Target, an isochorismatase-like domain-containing protein from Pelistega: MLLRAQDCIVVMIDHQEKLMPSMMNVQQVLANSLAILKATDLFKIPVITTEHYPDKIGKTISDLYAYRGEVIEKKTFSAAKEHGFIQKLVEISQHTKRTHLLFIGCETHVCVLQSLLGIHEQNHYQCYLVVDACGSRKSIDKEMALRRASQAGVTLLSTEMVLFEWLESGDNPFFKPIIQDIKQLT

Starting design, a 63-residue minibinder: SEADRRREGFAELAIESYEEAVARGDPSAKDPSSQEAYRRHLREREELRRRRRRRESGDDEDR

The two are predicted to dock like this:
Amino acid sequence: MLLRAQDCIVVMIDHQEKLMPSMMNVQQVLANSLAILKATDLFKIPVITTEHYPDKIGKTISDLYAYRGEVIEKKTFSAAKEHGFIQKLVEISQHTKRTHLLFIGCETHVCVLQSLLGIHEQNHYQCYLVVDACGSRKSIDKEMALRRASQAGVTLLSTEMVLFEWLESGDNPFFKPIIQDIKQLT
Amino acid sequence: SEADRRREGFAELAIESYEEAVARGDPSAKDPSSQEAYRRHLREREELRRRRRRRESGDDEDR
Repeated sequence: MLLRAQDCIVVMIDHQEKLMPSMMNVQQVLANSLAILKATDLFKIPVITTEHYPDKIGKTISDLYAYRGEVIEKKTFSAAKEHGFIQKLVEISQHTKRTHLLFIGCETHVCVLQSLLGIHEQNHYQCYLVVDACGSRKSIDKEMALRRASQAGVTLLSTEMVLFEWLESGDNPFFKPIIQDIKQLT
Repeated sequence: SEADRRREGFAELAIESYEEAVARGDPSAKDPSSQEAYRRHLREREELRRRRRRRESGDDEDR
């Protein structure tokens, strides 16, 4: 099933100042995450953000800070075990009818994977992993996370897939600014 | 309705998540705002269950 902008919520997992610099391909992960988040601003798609131990790992990285939506601090790896996160997610879904969750962030194989699997098993949401907007320190960890998510029935997407599916056609009024961002991605 | 069933499911998820936090002693479950949200979800679940029961019995006293 194709994505529709009106069905989606974007979940930003732990794009934090002291964590992001160690991610493999960090510049690509940041650029892809930013392109998605700028599009959420255009389409008015809700964003929820987590920060893991922000007193130790820092706040959401400045590049993405403007788009972070409501921030849920957590001490668990899985956001699904954080009742504040579940409460916010349910609040958004009750008001907007949105049930499609796009996960971006880091680390792909830790907080991202555990959060998306925790939500996916509850059968109330369709979960998606935006692969090139997620990072891990090592490629093997990311590879295994992608395989495990796919085996669980989580749909894997690229940033460009997300953006074109939200646009639907070249006649969309947001086509030009989104295409400009896509052209800058490597 | 399908919309009501979905809303009831979301309330159930929030209720179960809060009750699990209480059971494991999570200090954030003691926040007054978390407790108030929990009570709100309980009320919403009951309201939606009551609406469903009326529809299934064919009793439409709400009109």

The site centered on a helical stretch of the target bearing His83, Ile86, Gln87, Val90 and Gln94, with His124 and Tyr125 in a nearby loop. The binder's first helix lay along it, assisted by a loop and a second helix. All structures and binding effects here were computed and would need confirming by experiment. Each design was built from the best design so far and compared with it.

## Design 1

Modeling suggested that, upon A14K, S17T and E44D, the binder lost much of its affinity. Its Ala14 and Ser17 had rested against the target's Val90 and Ile86, while Glu44 only grazed Gln94. No reliable pose emerged, but larger side chains at 14 and 17 may have crowded the interface.

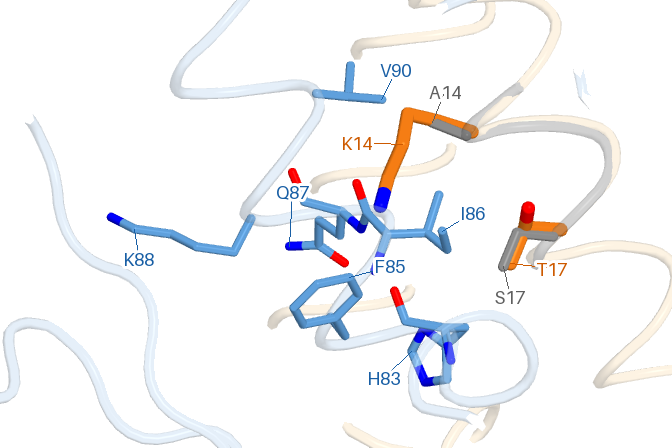
A14K and S17T overlaid on the earlier pose near His83, Ile86 and Val90, with old side chains gray, new ones orange and target residues blue. Dashes in these pictures mark polar contacts in a single prediction; the description keeps to bonds found in a majority of the models.

## Design 2

For F10Y, L13Q and Y18R, the predicted verdict was strongly detrimental. The binder's Phe10 and Leu13 had covered the target's hydrophobic patch around Val90, and Tyr18 had brushed His83. Added polarity may have suited that patch poorly, though the variant's placement was uncertain.

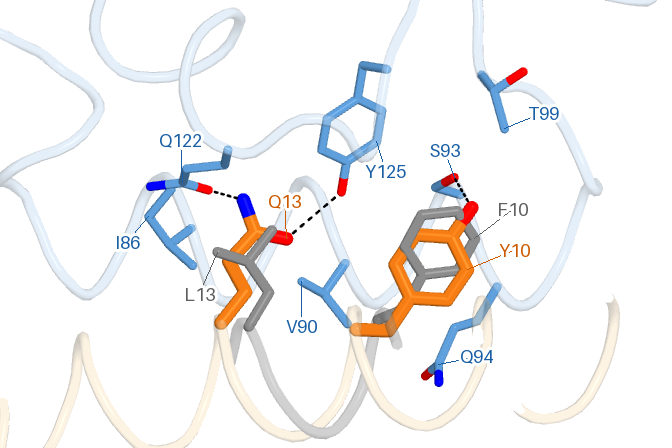
F10Y and L13Q with the target's Ile86, Val90 and Tyr125.

## Design 3

In the presence of L13W, predicted binding appeared essentially unaffected. Tryptophan kept leucine's contacts with the target's Ile86, Gln122 and His124, and traded Val90 for Leu89, Ile119 and Tyr125. There was evidently room for a large ring, but no reward, so Leu13 stayed.

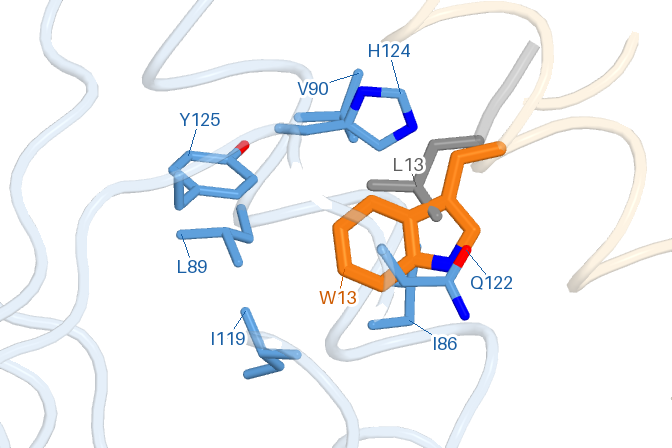
L13W with the target's Ile86, Leu89, Ile119 and Tyr125.

## Design 4

Per the model, R24W probably lowered affinity sharply. The binder's Arg24 had hydrogen-bonded to the backbone of the target's Lys81. A bulky, rigid ring may have fitted badly there, although no dependable pose showed this.

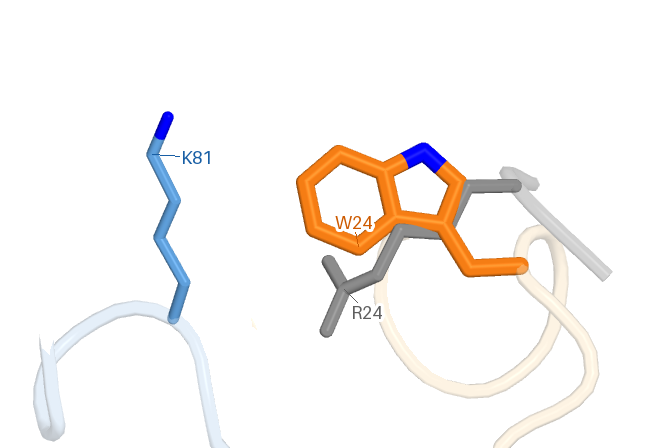
R24W overlaid on the earlier pose beside the target's Lys81.

## Design 5

The sequence containing R24H was predicted to bind more loosely. Histidine, like tryptophan, replaced a long, flexible hydrogen-bond donor with a ring, and again the binder's position was unresolved.

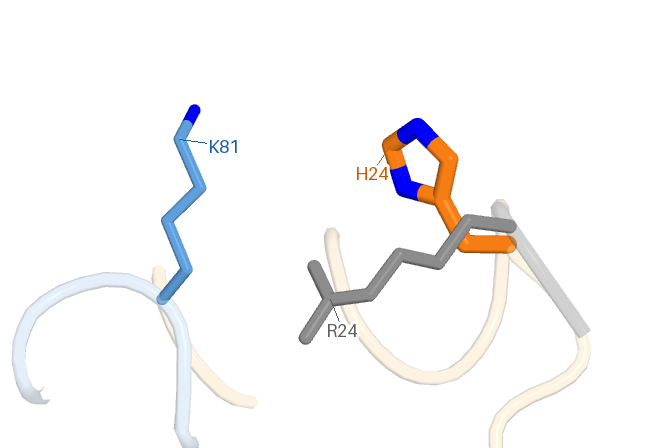
R24H beside the target's Lys81.

## Design 6

Modeling suggested that, with R7S and R24Q, the binder retained its affinity. Position 7 gave up a backbone hydrogen bond to the target's Gln94, and Gln24 made no lasting contact. Losing the bond to Lys81 therefore seemed insufficient to explain why rings at 24 had fared poorly. Neither mutation was kept.

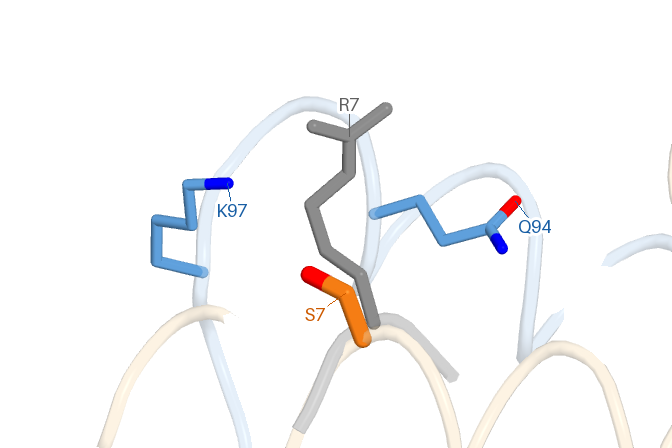
R7S near the target's Gln94 and Lys97.

## Design 7

The combination of F10Y, L13F and A37F was computed to be detrimental. It enlarged both side chains facing the target's hydrophobic patch and put a ring where the binder's Ala37 had met Gln87. Crowding was plausible, but the pose was too uncertain to tell.

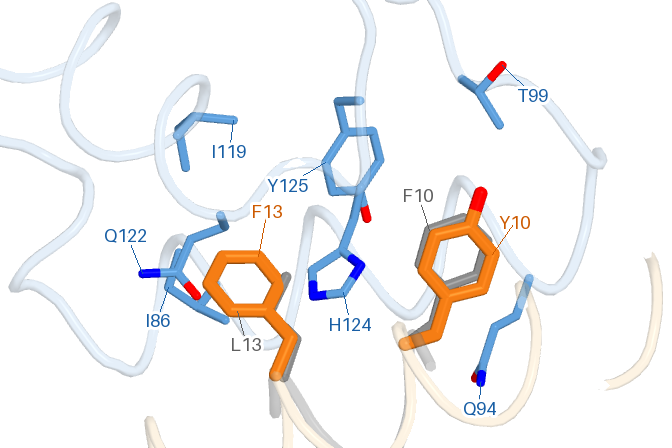
F10Y and L13F with the target's Ile86, Gln94 and Tyr125.

## Design 8

With R6F, F10Y and E44R, modeled binding appeared diminished. The binder's Arg6 and Glu44 had scarcely reached the target's Thr99 and Gln94, and the variant could not be placed reliably. Tyrosine at 10 had now accompanied repeated losses, though never as a lone mutation.

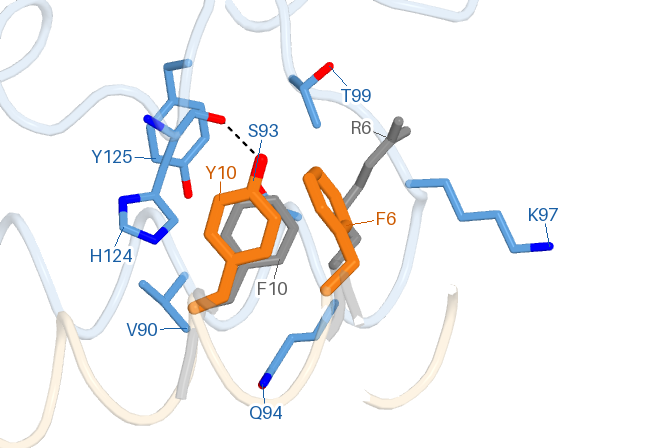
F10Y and R6F near the target's Val90, Thr99 and Tyr125.

## Design 9

Per the model, R6T with A37V probably left affinity unaltered. Thr6 made no stable contact, and Val37 leaned on the target's Gln87 as alanine had. The target's His83 exchanged its hydrogen bond with the binder's Ser28 for one with Ser34. The starting design remained the best design so far.

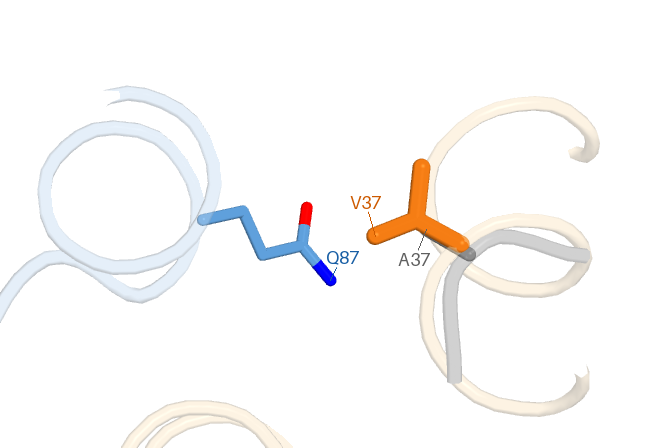
A37V beside the target's Gln87.

## Design 10

The sequence containing R24E and A29P was expected to bind far more loosely. It reversed the charge at 24, near a loop carrying the target's acidic Glu82, and stiffened the binder's loop where Ala29 had skimmed His83. Without a trustworthy pose, either could have been responsible.

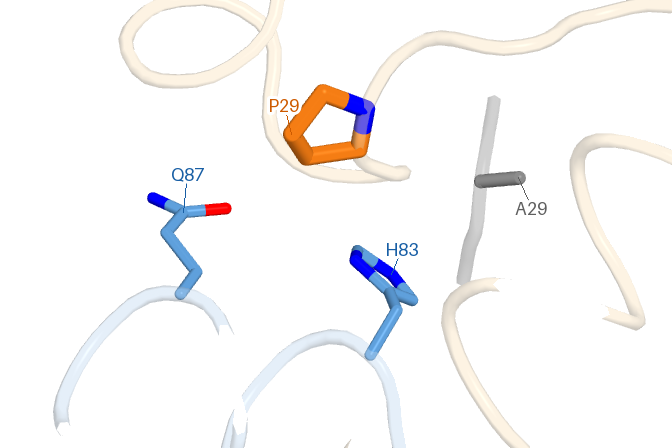
A29P overlaid on the earlier pose near the target's His83 and Gln87.

## Design 11

Modeling suggested that S17L with D26R cost the binder much of its affinity. Arginine might have relieved repulsion between the binder's Asp26 and the target's Glu82, but leucine may have been too large for Ser17's place against Ile86. No convincing pose settled the question.

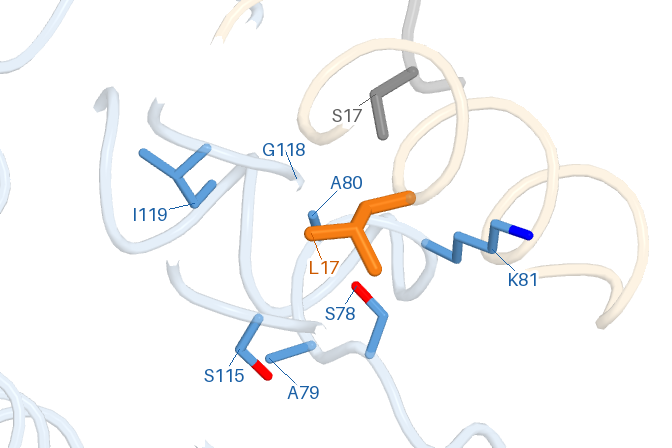
S17L overlaid on the earlier pose, with the target's Ala79, Lys81 and Ile119.

## Design 12

For F10I, the predicted verdict was beneficial. Isoleucine kept the target's Val90, Gln94 and Tyr125 but released Ser93, Thr99 and His124. Elsewhere, the binder's Gly9 backbone hydrogen-bonded to His124, and Ser17 and Tyr18 engaged His83, while Leu13 and Ser28 lost contacts. The smaller hydrophobic side chain may have let the helix settle better. This became the best design so far.

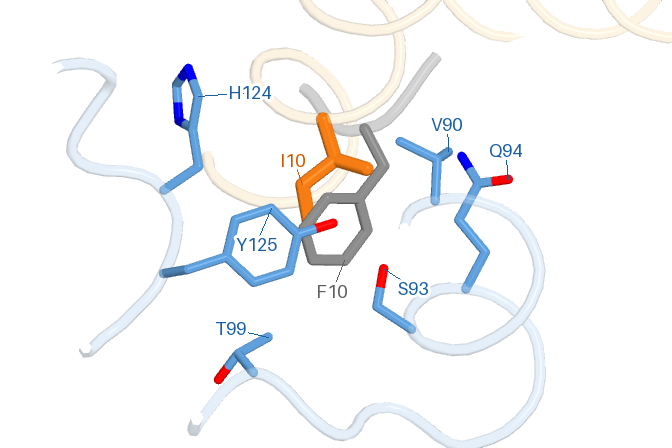
F10I with the target's Val90, Gln94, His124 and Tyr125.

## Design 13

In the presence of I10S and H41V, predicted binding appeared weaker. Ser10 hydrogen-bonded to the target's Gln94 but no longer covered Val90, which Val41, like histidine before it, only grazed. The binder's Ser17 also lost its bond to His83. New polar contacts apparently did not repay the lost hydrophobic packing.

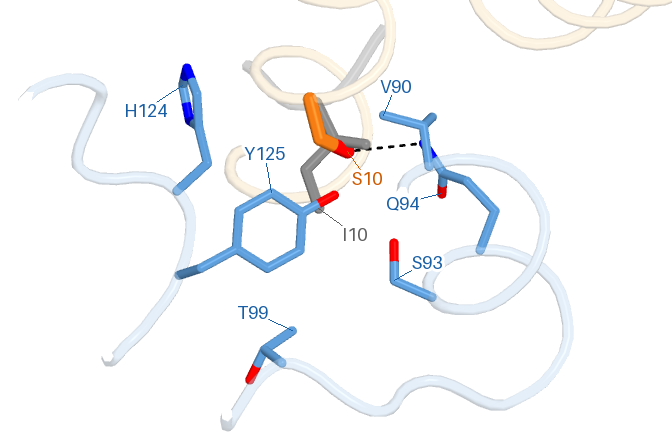
I10S with the target's Val90, Gln94 and Tyr125.

## Design 14

Per the model, Y18I, R24Q and A37S probably reduced affinity greatly, and no firm pose was found. Since R24Q had been tolerated earlier and Ala37 now hardly met the target's Gln87, suspicion fell on removing the Tyr18 ring from the target's His83.

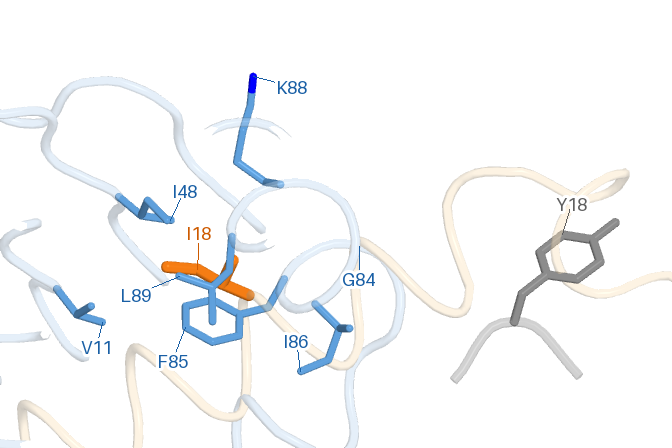
Y18I overlaid on the earlier pose, with the target's Gly84, Phe85 and Ile86.

## Design 15

The sequence containing I10M, L13F and S28Y was predicted to bind less tightly. Met10 regained the target's Ser93, Thr99 and His124 but left Val90. Phe13 added Ile119 and Tyr125, and Tyr28 lay against Gly84. Broader contact did not help, perhaps because position 10 no longer covered Val90.

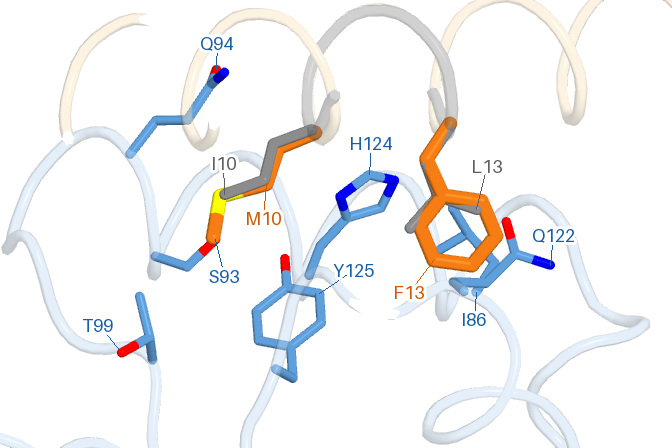
I10M and L13F with the target's Ile86, Thr99 and Tyr125.

## Design 16

Modeling suggested that, upon L13Y, Y18R and R40Q, affinity fell steeply. The binder's Arg40 had lacked a steady partner, but Leu13 had packed against the target's Ile86 and Tyr18 against His83. The pose was doubtful, though replacing Tyr18 had once more coincided with a large loss.

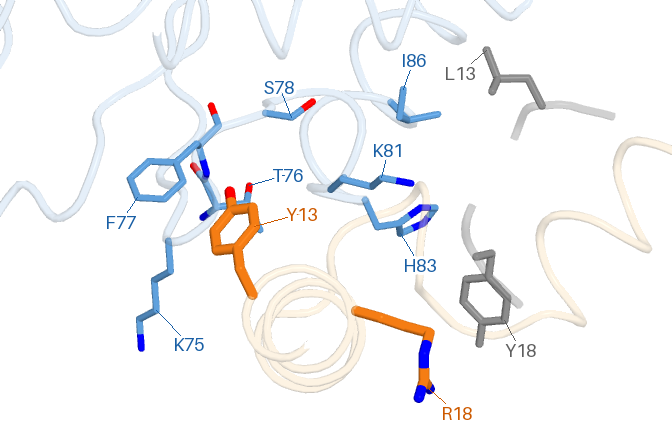
L13Y and Y18R overlaid on the earlier pose, with the target's Lys81, His83 and Ile86.

## Design 17

Together, L13M, S33R and E46D were computed to be beneficial. Flexible Met13 kept the target's Ile86 and Gln122 and reached Tyr125, while the binder's Ile10 gained His124. Arg33 and Asp46 had no consistent partners, making methionine the likeliest contributor, although it was not tested alone. All three were carried forward.

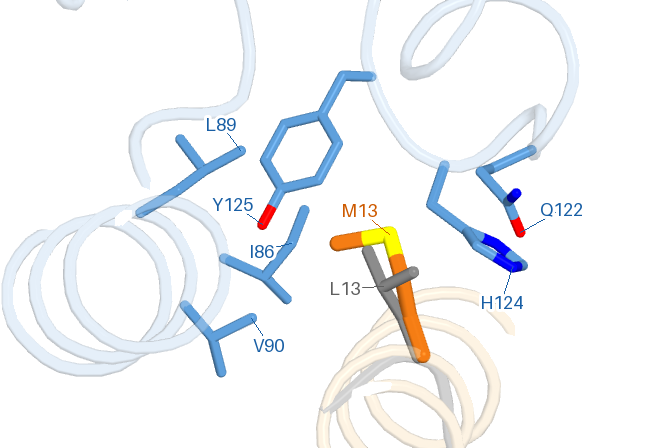
L13M with the target's Ile86, Gln122 and Tyr125.

## Design 18

With S28K and H41N, modeled binding appeared enhanced. Where Ser28 had only brushed the target's His83, Lys28 formed a salt bridge with Glu82 and a hydrogen bond to the Glu73 backbone. Asn41 hydrogen-bonded to the target's Gln94, while the binder's Glu44 lost its bond there. Both mutations plausibly suited the site's polar rim, and both were kept.

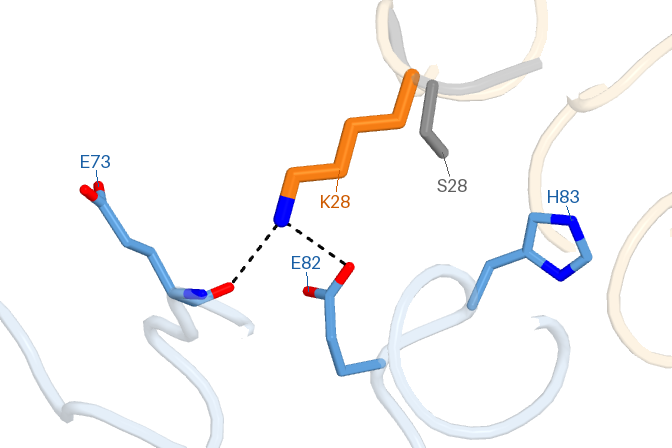
S28K with the target's Glu73, Glu82 and His83.

## The resulting design

Design 18 was the best overall, carrying F10I, L13M, S28K, S33R, H41N and E46D. It had a confidently modeled interface and was predicted to bind far better than the starting design.

Final sequence: SEADRRREGIAEMAIESYEEAVARGDPKAKDPRSQEAYRRNLRERDELRRRRRRRESGDDEDR

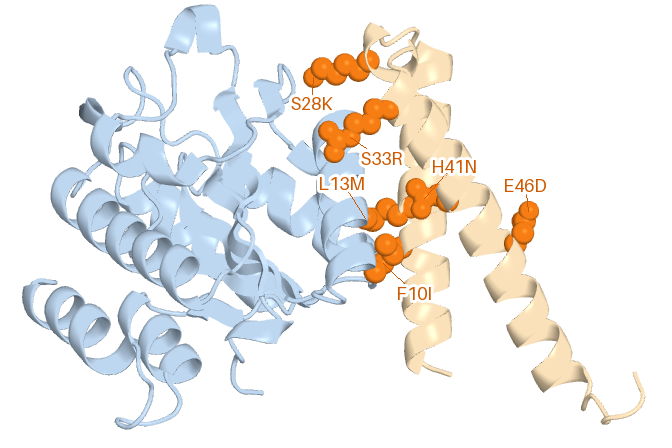
The final complex, with the target pale blue, the binder pale orange and the mutated side chains as orange spheres.

## What the predictions favored

The predictions favored hydrophobic side chains of moderate size against the target's Ile86, Val90 and Tyr125: isoleucine at binder position 10 and methionine at 13. The best design also kept small residues at 14 and 17, and Tyr18 against the target's His83.

Around that core, the favored design used polar and positive side chains. Its Lys28, Arg33 and Arg40 paired with the target's Glu82, Glu70 and Glu91, and Ser34 and Asn41 hydrogen-bonded to Gln87 and Gln94.

The clearest thing to avoid was tryptophan or histidine at binder position 24. Tyrosine or serine at 10, larger residues at 14 or 17, and replacements for Tyr18 also accompanied weaker predicted binding, but only in combination with other mutations.